The target is a bacterial 2Fe-2S ferredoxin-type domain-containing protein.

Target sequence: MPKVRFLQNGQVKEVEAKEGDSILQIALDAGIPMEHACGGNGFCTTCMCHVKEGMENLSPRNDREENMGVMNDPERLSCQAQVQGDVEVEVIEY

Starting nanobody, numbered sequentially along the chain: QVQLQESGGGLVQAGGSLRLSCAASGFTSSYNSSGWYRQAPGKEREFVAWIFSNGETEYADSVKGRFTISRDNAKNTVYLQMNSLKPEDTAVYYCARADRLGYRAKLYWGQGTQVTVSS

Structure prediction before any mutation:
Amino acid sequence: MPKVRFLQNGQVKEVEAKEGDSILQIALDAGIPMEHACGGNGFCTTCMCHVKEGMENLSPRNDREENMGVMNDPERLSCQAQVQGDVEVEVIEY
Amino acid sequence: QVQLQESGGGLVQAGGSLRLSCAASGFTSSYNSSGWYRQAPGKEREFVAWIFSNGETEYADSVKGRFTISRDNAKNTVYLQMNSLKPEDTAVYYCARADRLGYRAKLYWGQGTQVTVSS
Repeated sequence: MPKVRFLQNGQVKEVEAKEGDSILQIALDAGIPMEHACGGNGFCTTCMCHVKEGMENLSPRNDREENMGVMNDPERLSCQAQVQGDVEVEVIEY
Repeated sequence: QVQLQESGGGLVQAGGSLRLSCAASGFTSSYNSSGWYRQAPGKEREFVAWIFSNGETEYADSVKGRFTISRDNAKNTVYLQMNSLKPEDTAVYYCARADRLGYRAKLYWGQGTQVTVSS
């Protein structure tokens, strides 16, 4: 099973995840708070995260991310990025 | 201050049509990504249609082919044309708009307009 490491507030939490789940879904299922004002539809950037390791283990950036201007490393919308292998992400607080 | 004002809701028979409007005021950014959500009694609010700032559109599967989102930038208004309405389309319809505050796209909501589709 893929392992997802969440870096938040100087702390690390590692979660075993189902392949194909979004980073957002994995965080919410594990009780890790992540903002998702649009309901995880990719219409806002409140669920943005920074991928520290394993960008190649996420699904490719999609049209919704492109349409929101989230095209440059290390930025991903956690609601749109599906986990395919081990990854480490930083939770962004604004 | 920013405001979103929905209009055009009402009672309509199945198979009928309605056009919703969402007039925006007080937004100072040229960034304009907006759309519609709906909430039926006892259900969670769900995505209906979205139009991005670049003009690309997205639709929920349940409304594809029946609903059309469009935008008139001169009037700062977004429309939802709803055709072939079904009783399951009955809901409060909310306008939503993302606006950039720096690099973050914050989401704003209208107060909602009721759409009721009778058999």

All structures and outcomes here are computed predictions, untested by experiment.

The first variant makes Phe52Thr/Ala105Leu in the starting binder. Phe52, in CDR2, lies against target Phe43, Arg64, Asn67 and Met68, while Ala105, in CDR3, touches target Thr45 and hydrogen-bonds to it through the backbone. Predicted effect on affinity: strongly detrimental. No reliable binding pose emerges. Losing the ring or crowding position 105 could each be responsible, and the starting design remains the parent.

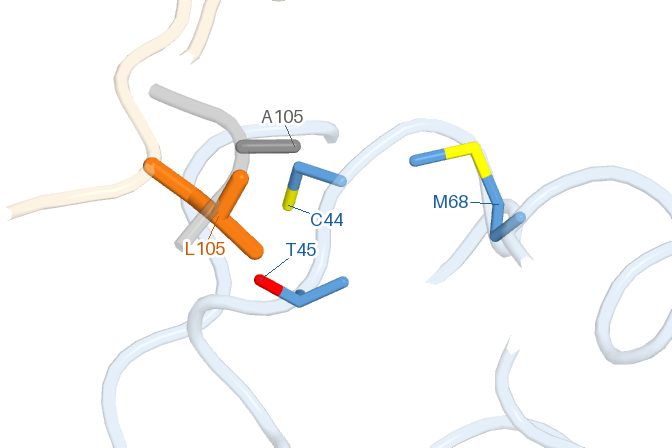
Ala105Leu laid onto the parent's pose, with the old side chain gray, the new one orange and target Cys44, Thr45 and Met68 blue. Dashes in these pictures mark polar contacts in a single prediction; a bond that most other predictions lack is treated as absent in the text.

Leu107Phe changes a CDR3 residue that rests on target Ala37 and Cys38. Modeling suggests that the binder gains affinity. Phe107 keeps those contacts and reaches target Cys44, which binder Ala98 now touches too. The broader ring probably covers this cysteine-bearing loop more fully. This variant becomes the parent.

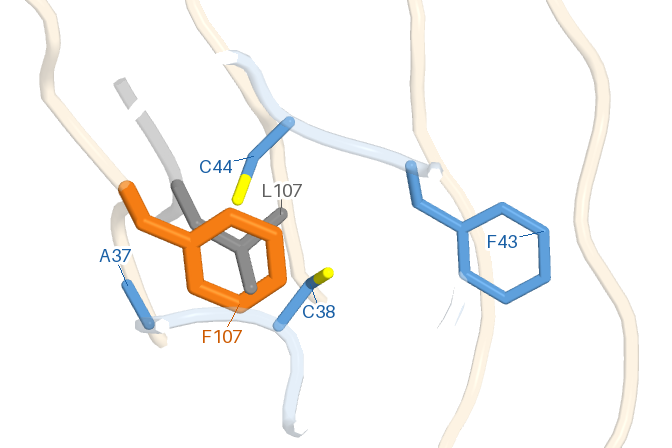
Leu107Phe beside target Ala37, Cys38, Phe43 and Cys44.

Tyr31Phe/Ser33Lys alters CDR1, where Tyr31 grazes target Met68 and Ser33 grazes target Phe43 and Met68. In the parent, the pair seems highly unfavorable to predicted binding. The binder can no longer be placed with confidence. A long, charged lysine may fit poorly beside these hydrophobic residues, though the lost tyrosine hydroxyl could also matter.

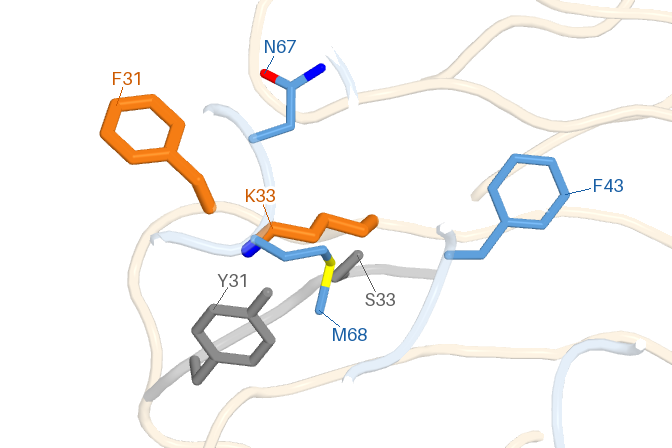
Tyr31Phe/Ser33Lys near target Phe43, Asn67 and Met68.

Ala105Gly removes a CDR3 methyl group that, in the current parent, contacts target Thr45, Thr46 and Tyr94. The mutation is a predicted gain for binding. Gly105 only brushes the threonines, but binder Tyr103 now meets target Met48 and His50 and hydrogen-bonds to the histidine. Glycine's small size and flexibility may let the surrounding loop settle better. The mutation is carried forward.

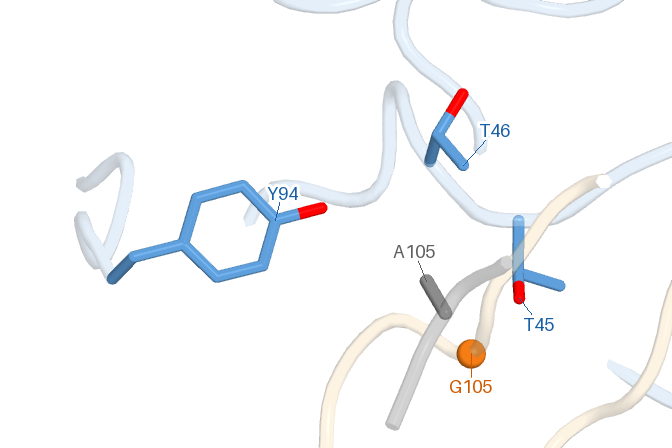
Ala105Gly with target Thr45, Thr46 and Tyr94.

Ser53Tyr/Lys106Tyr places rings at CDR2 and CDR3 positions that have no stable contact with the target. Expected effect on affinity: detrimental. Tyr53 only skims target Asn67 and Met68, as Tyr106 does target Thr46. Although binder Ser33 and Asn54 gain contacts, binder Arg100 loses its hold on target Thr45 and Met68. The added bulk may shift the interface while contributing little itself.

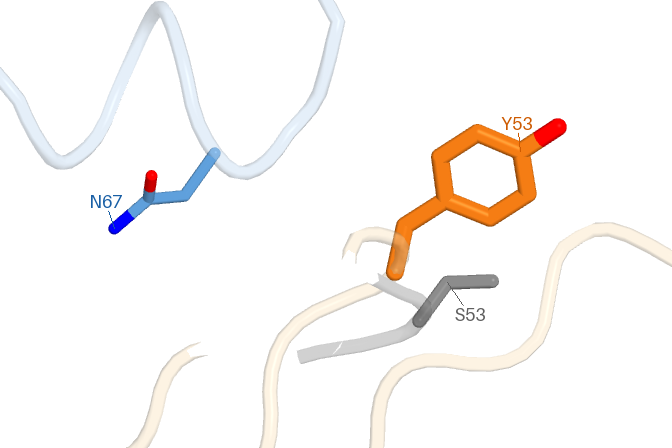
Ser53Tyr near target Asn67.

Tyr103Thr shortens a CDR3 residue that lies on target Met48, His50 and Ile92 and hydrogen-bonds to the histidine. Modeling suggests that the binder roughly retains its affinity. The Thr103 backbone bonds to target Thr45, and binder Leu101 and Gly102 engage target Met68 as binder Arg100 lets go. This rearrangement may compensate for the missing ring. The parent is unchanged.

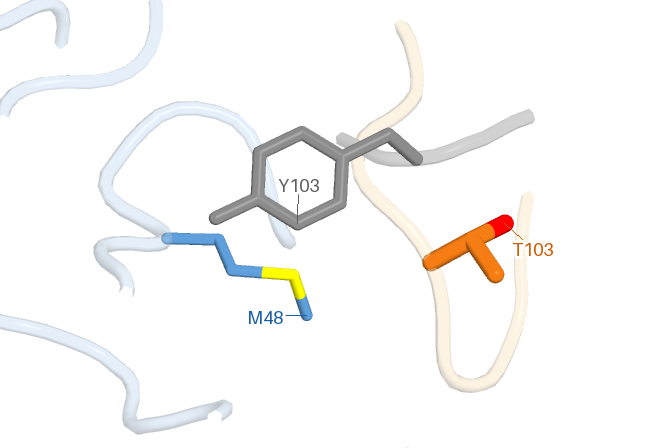
Tyr103Thr near target Met48, with the parent laid onto the new pose.

Ser53Tyr/Arg104Phe pairs the noncontacting CDR2 serine with a heavily engaged CDR3 residue. Arg104 forms a salt bridge with target Glu35, hydrogen-bonds to target Thr45 and Thr46, and leans on target Thr46 and Met48. The combination appears unfavorable to modeled binding. Tyr53 now covers target Asn67, Met68 and Gly69, and Phe104 meets target Ile92 and Tyr94, but this packing apparently cannot replace the arginine's polar bonds.

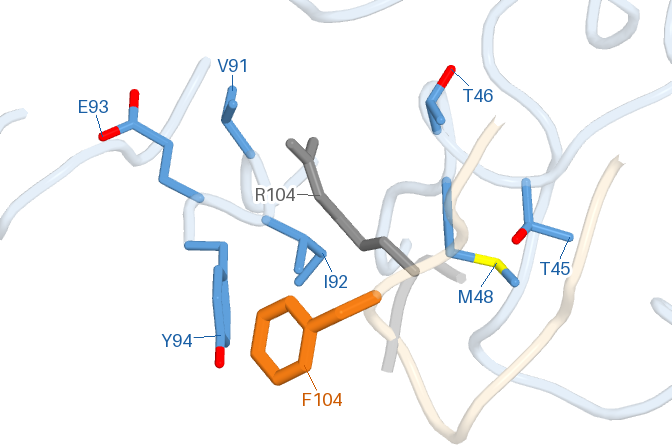
Arg104Phe among target Thr45, Thr46, Met48, Ile92 and Tyr94.

Ala98Ile/Arg104Asn enlarges the CDR3 alanine touching target Cys44 and shortens the arginine that reaches target Glu35. The pair is a large predicted loss for binding. Ile98 still touches the cysteine, whereas Asn104 makes only a glancing contact with target Tyr94. Asparagine is polar but lacks arginine's reach and charge, and crowding at position 98 may add to the cost.

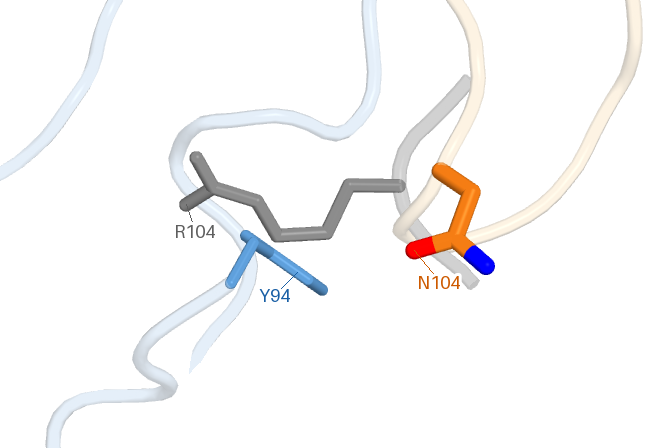
Arg104Asn near target Tyr94, with the parent laid onto the new pose.

Asn54Asp/Arg104Tyr changes the same salt-bridging arginine along with a CDR2 asparagine that hydrogen-bonds to target Asn67. Computed effect on affinity: severely detrimental. Asp54 scarcely reaches its former partner, and Tyr104 lies on target Ile92 and Tyr94 without the salt bridge. Weakened polar contacts in both loops probably contribute, in unknown shares.

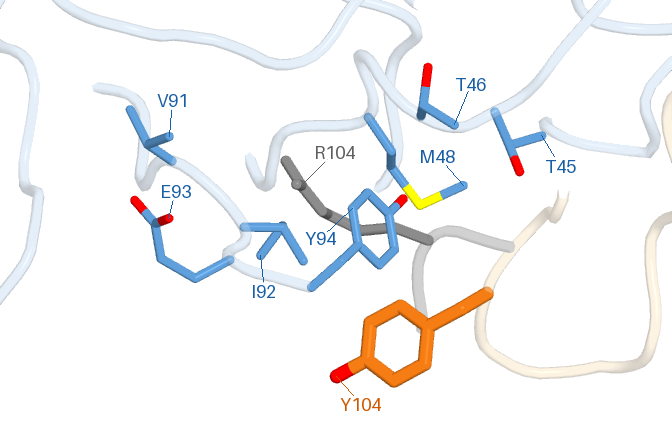
Arg104Tyr among target Thr45, Thr46, Met48, Ile92 and Tyr94.

Arg104Phe next comes alone, replacing the binder's link to target Glu35, Thr45 and Thr46. Modeling suggests that the binder loses affinity. Phe104 rests only on target Tyr94, and binder Tyr103 parts from target His50. This isolates the arginine's value, which likely comes from a charge and hydrogen bonds that a ring cannot supply.

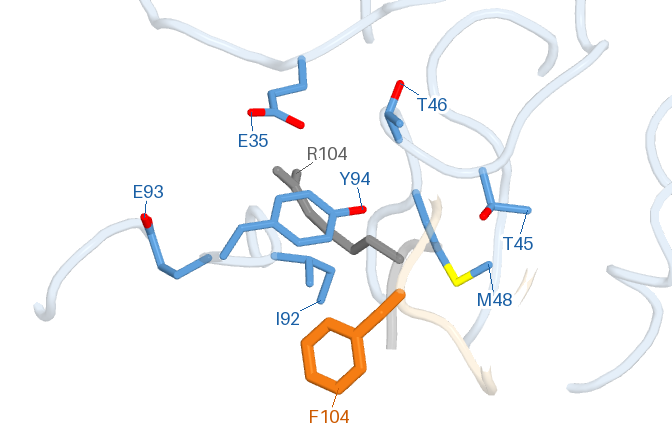
Arg104Phe with target Glu35, Thr45, Thr46, Met48 and Tyr94.

Asn32Ser changes a CDR1 residue with no persistent target contact. In the parent, it seems unfavorable to predicted binding. Ser32 is likewise out of contact, yet binder Glu56, Arg100 and Tyr103 lose interactions with target Asn67, Met68 and Met48, respectively. No direct contact explains this, though the asparagine may help shape the binder's loops.

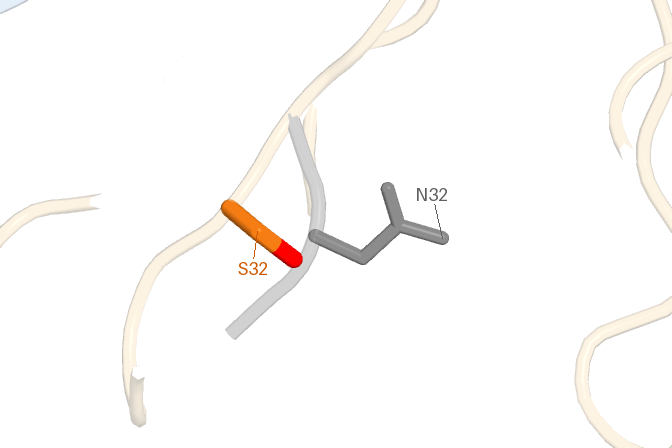
Asn32Ser, with no target residue close enough to draw.

Phe107Ile replaces the CDR3 ring spanning target Ala37, Cys38 and Cys44. The mutation is a major loss for computed binding. Like the original leucine, Ile107 misses target Cys44, and binder Arg104 also loses its backbone bond to target Thr45. Hydrophobicity alone seems insufficient here without the ring's reach.

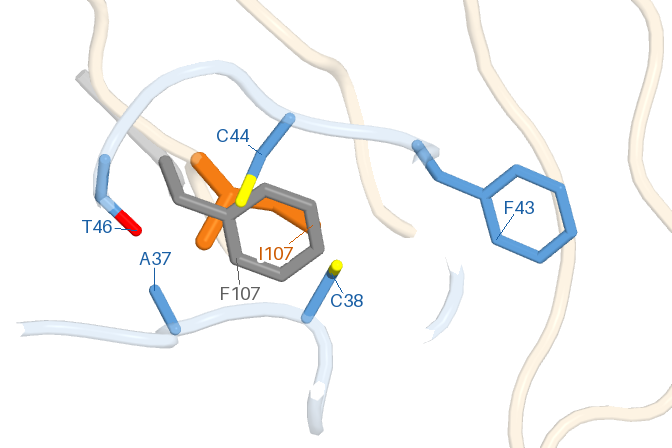
Phe107Ile beside target Ala37, Cys38, Phe43, Cys44 and Thr46.

Ala98Ser/Tyr103Leu alters CDR3 where Ala98 touches target Cys44 and Tyr103 contacts target Met48, His50 and Ile92. Predicted effect on affinity: beneficial. Ser98 keeps the cysteine contact and hydrogen-bonds to the backbone of target Phe43, while Leu103 retains only target Ile92. Binder Arg104 also reaches that isoleucine, and binder Tyr37 and Gly105 gain hydrogen bonds to target Asn41 and Tyr94, respectively. Either the new hydroxyl or a better-seated loop could explain the gain. Both mutations enter the parent.

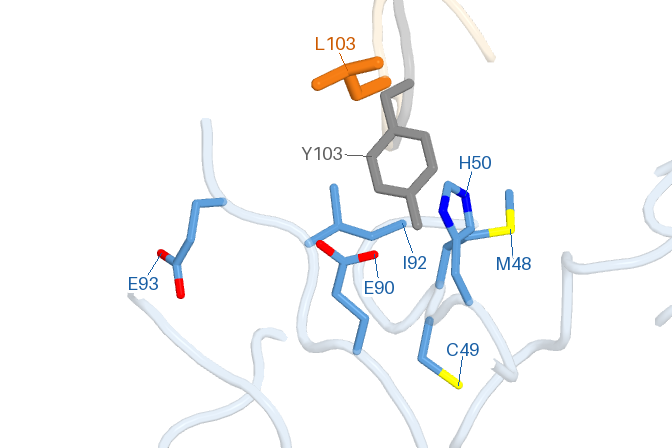
Tyr103Leu near target Met48, His50, Glu90 and Ile92.

Ser98Ala takes back the hydroxyl that bonds to the backbone of target Phe43. Modeling suggests that affinity stays about the same. Ala98 still touches target Cys44, although the serine's bond disappears, as does the one from binder Tyr37 to target Asn41. These bonds appear to add little, which points to Tyr103Leu as the main source of the preceding gain. The parent keeps Ser98.

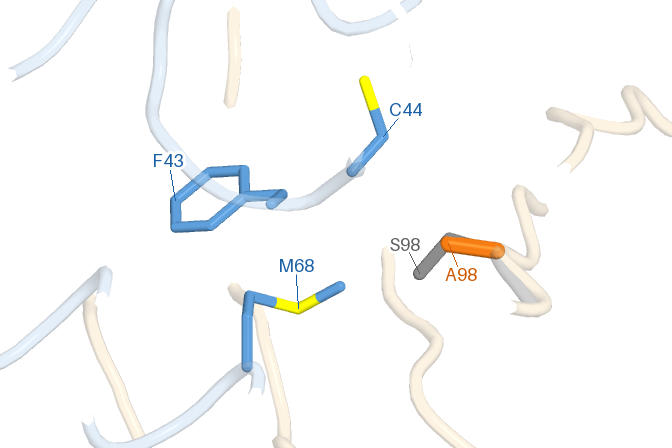
Ser98Ala with target Phe43, Cys44 and Met68.

Tyr31Met/Phe52Ser replaces two aromatic residues. Tyr31 by now rests on target Met68 and bonds to its backbone, and Phe52 sits against target Phe43, Arg64, Asn67 and Met68. The pair looks very unfavorable to modeled binding. Met31 makes no lasting contact, Ser52 keeps only target Asn67, and binder Glu56 comes near the like-charged target Asp63. Both variants with a small residue at 52 fare badly, suggesting that the ring matters, though neither isolates it.

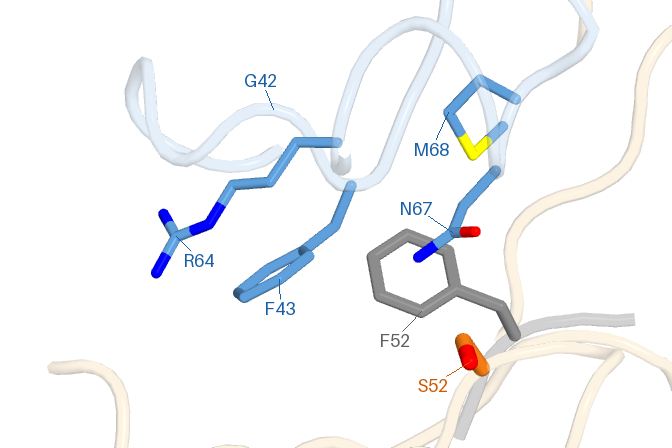
Phe52Ser among target Gly42, Phe43, Arg64, Asn67 and Met68.

Arg100Tyr/Phe107Tyr lies within CDR3. Arg100 touches target Thr45, bonds to the backbone of target Met68 and Gly69, and forms a salt bridge with target Glu75, while Phe107 covers target Ala37, Cys38 and Cys44. The pair is a large expected loss for binding. Tyr107 preserves the ring's contacts, but Tyr100 keeps only the threonine. The lost arginine bonds are the likelier cause, although the added hydroxyl at 107 cannot be excluded.

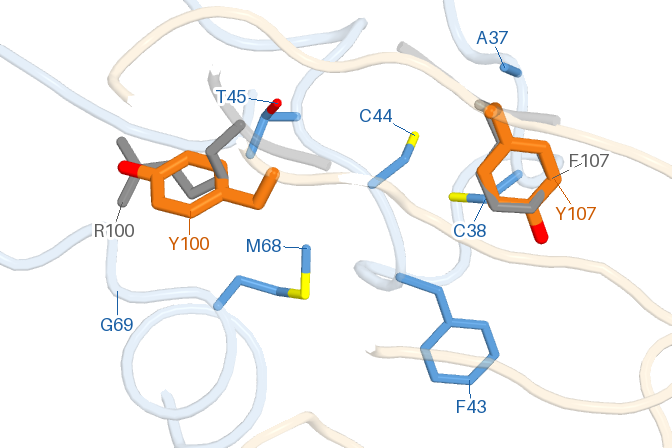
Arg100Tyr/Phe107Tyr with target Ala37, Cys38, Cys44, Thr45, Met68 and Gly69.

Asp99Tyr changes a CDR3 aspartate that only grazes target Thr45. Modeled effect on affinity: strongly detrimental. Tyr99 finds no stable partner on the target, and binder Arg100 and Arg104 lose hydrogen bonds to target Met68 and Thr45, respectively. The aspartate may organize the loop that presents these arginines.

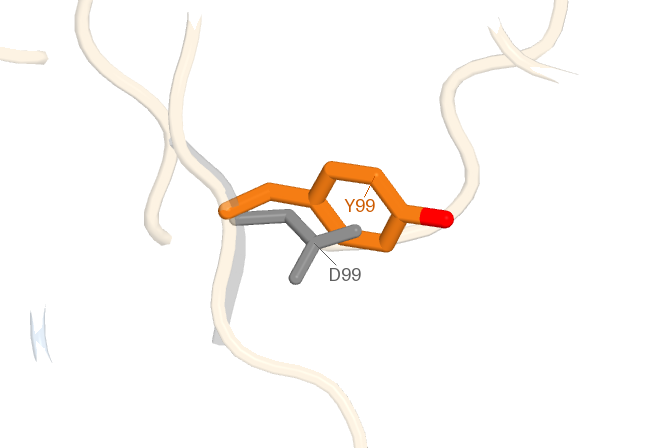
Asp99Tyr, with no target residue near enough to show.

Asp99Arg reverses the charge of that aspartate, at the fringe of target Thr45. Modeling suggests that the binder loses much of its affinity. Arg99 also fails to engage, and binder Tyr37, Phe52 and Glu56 lose contacts with target Asn41, Arg64 and Asn67, respectively. A structural role again seems likely, but both replacements are bulky, so the need for small size cannot be separated from the need for negative charge.

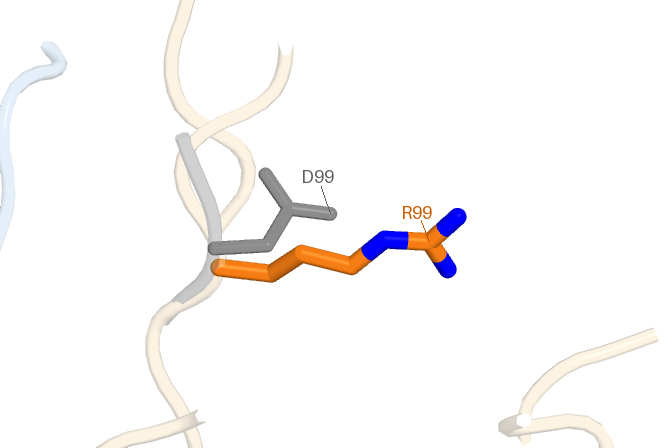
Asp99Arg, with no target residue within drawing range.

Phe52Tyr/Glu56Gly adds a hydroxyl to the CDR2 ring against target Phe43, Arg64, Asn67 and Met68, and removes a side chain that leans on target Asn67. The pair is predicted to be about binding-neutral. Tyr52 keeps the ring's contacts and hydrogen-bonds to the backbone of target Gly42, while Gly56 hardly reaches the asparagine. Each change may be harmless, or their effects may cancel. Neither is carried forward.

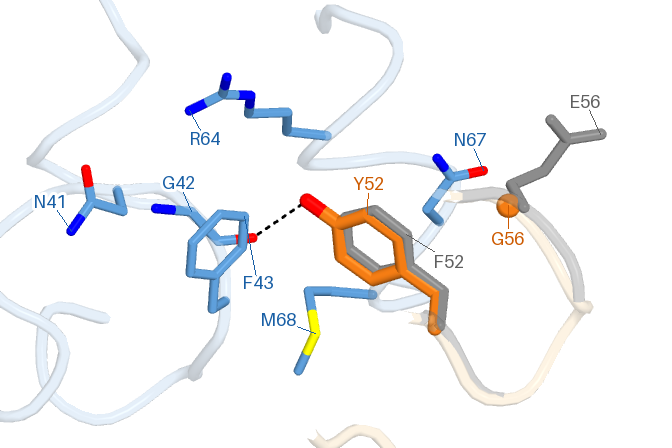
Phe52Tyr/Glu56Gly with target Asn41, Gly42, Phe43, Arg64, Asn67 and Met68.

The best design overall carries Ala98Ser/Tyr103Leu/Ala105Gly/Leu107Phe. Its predicted binding is far better than that of the starting design, with moderate confidence in the modeled interface.

Final sequence: QVQLQESGGGLVQAGGSLRLSCAASGFTSSYNSSGWYRQAPGKEREFVAWIFSNGETEYADSVKGRFTISRDNAKNTVYLQMNSLKPEDTAVYYCARSDRLGLRGKFYWGQGTQVTVSS

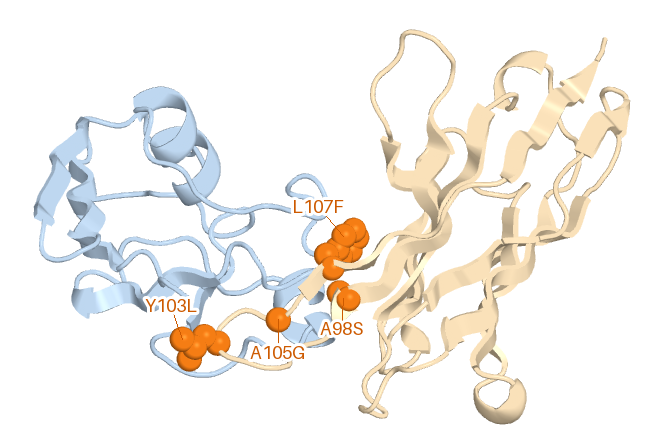
The final complex, with the target pale blue, the binder pale orange and the side chains that differ from the start as orange spheres.

The predictions favor a binder with aromatic cover on and around the target's cysteine-bearing loop. Phenylalanine at binder position 107 spans target Ala37, Cys38 and Cys44. Binder Phe47, Trp50 and Phe52 gather around target Phe43, with the ring at 52, where tyrosine also appears tolerable, extending to the target helix bearing Arg64, Asn67 and Met68. Binder Tyr31, Asn54 and Glu58 add polar contacts along that helix, and framework Tyr37 bonds to the loop, though none of these is varied alone.

In CDR3, the predictions favor arginine at 104 and probably at 100, pairing with target Glu35 and Glu75, respectively, while also bonding to the target's backbone. They prefer glycine at 105 and leucine at 103, and accept either serine or alanine at 98. Binder Asp99 and Asn32 are best kept despite their scant direct contact. The changes to avoid for predicted affinity are trading the arginines for rings, using leucine or isoleucine at 107 and, on the less certain evidence of paired mutations, shrinking position 52 or adding bulk at 33 or 53.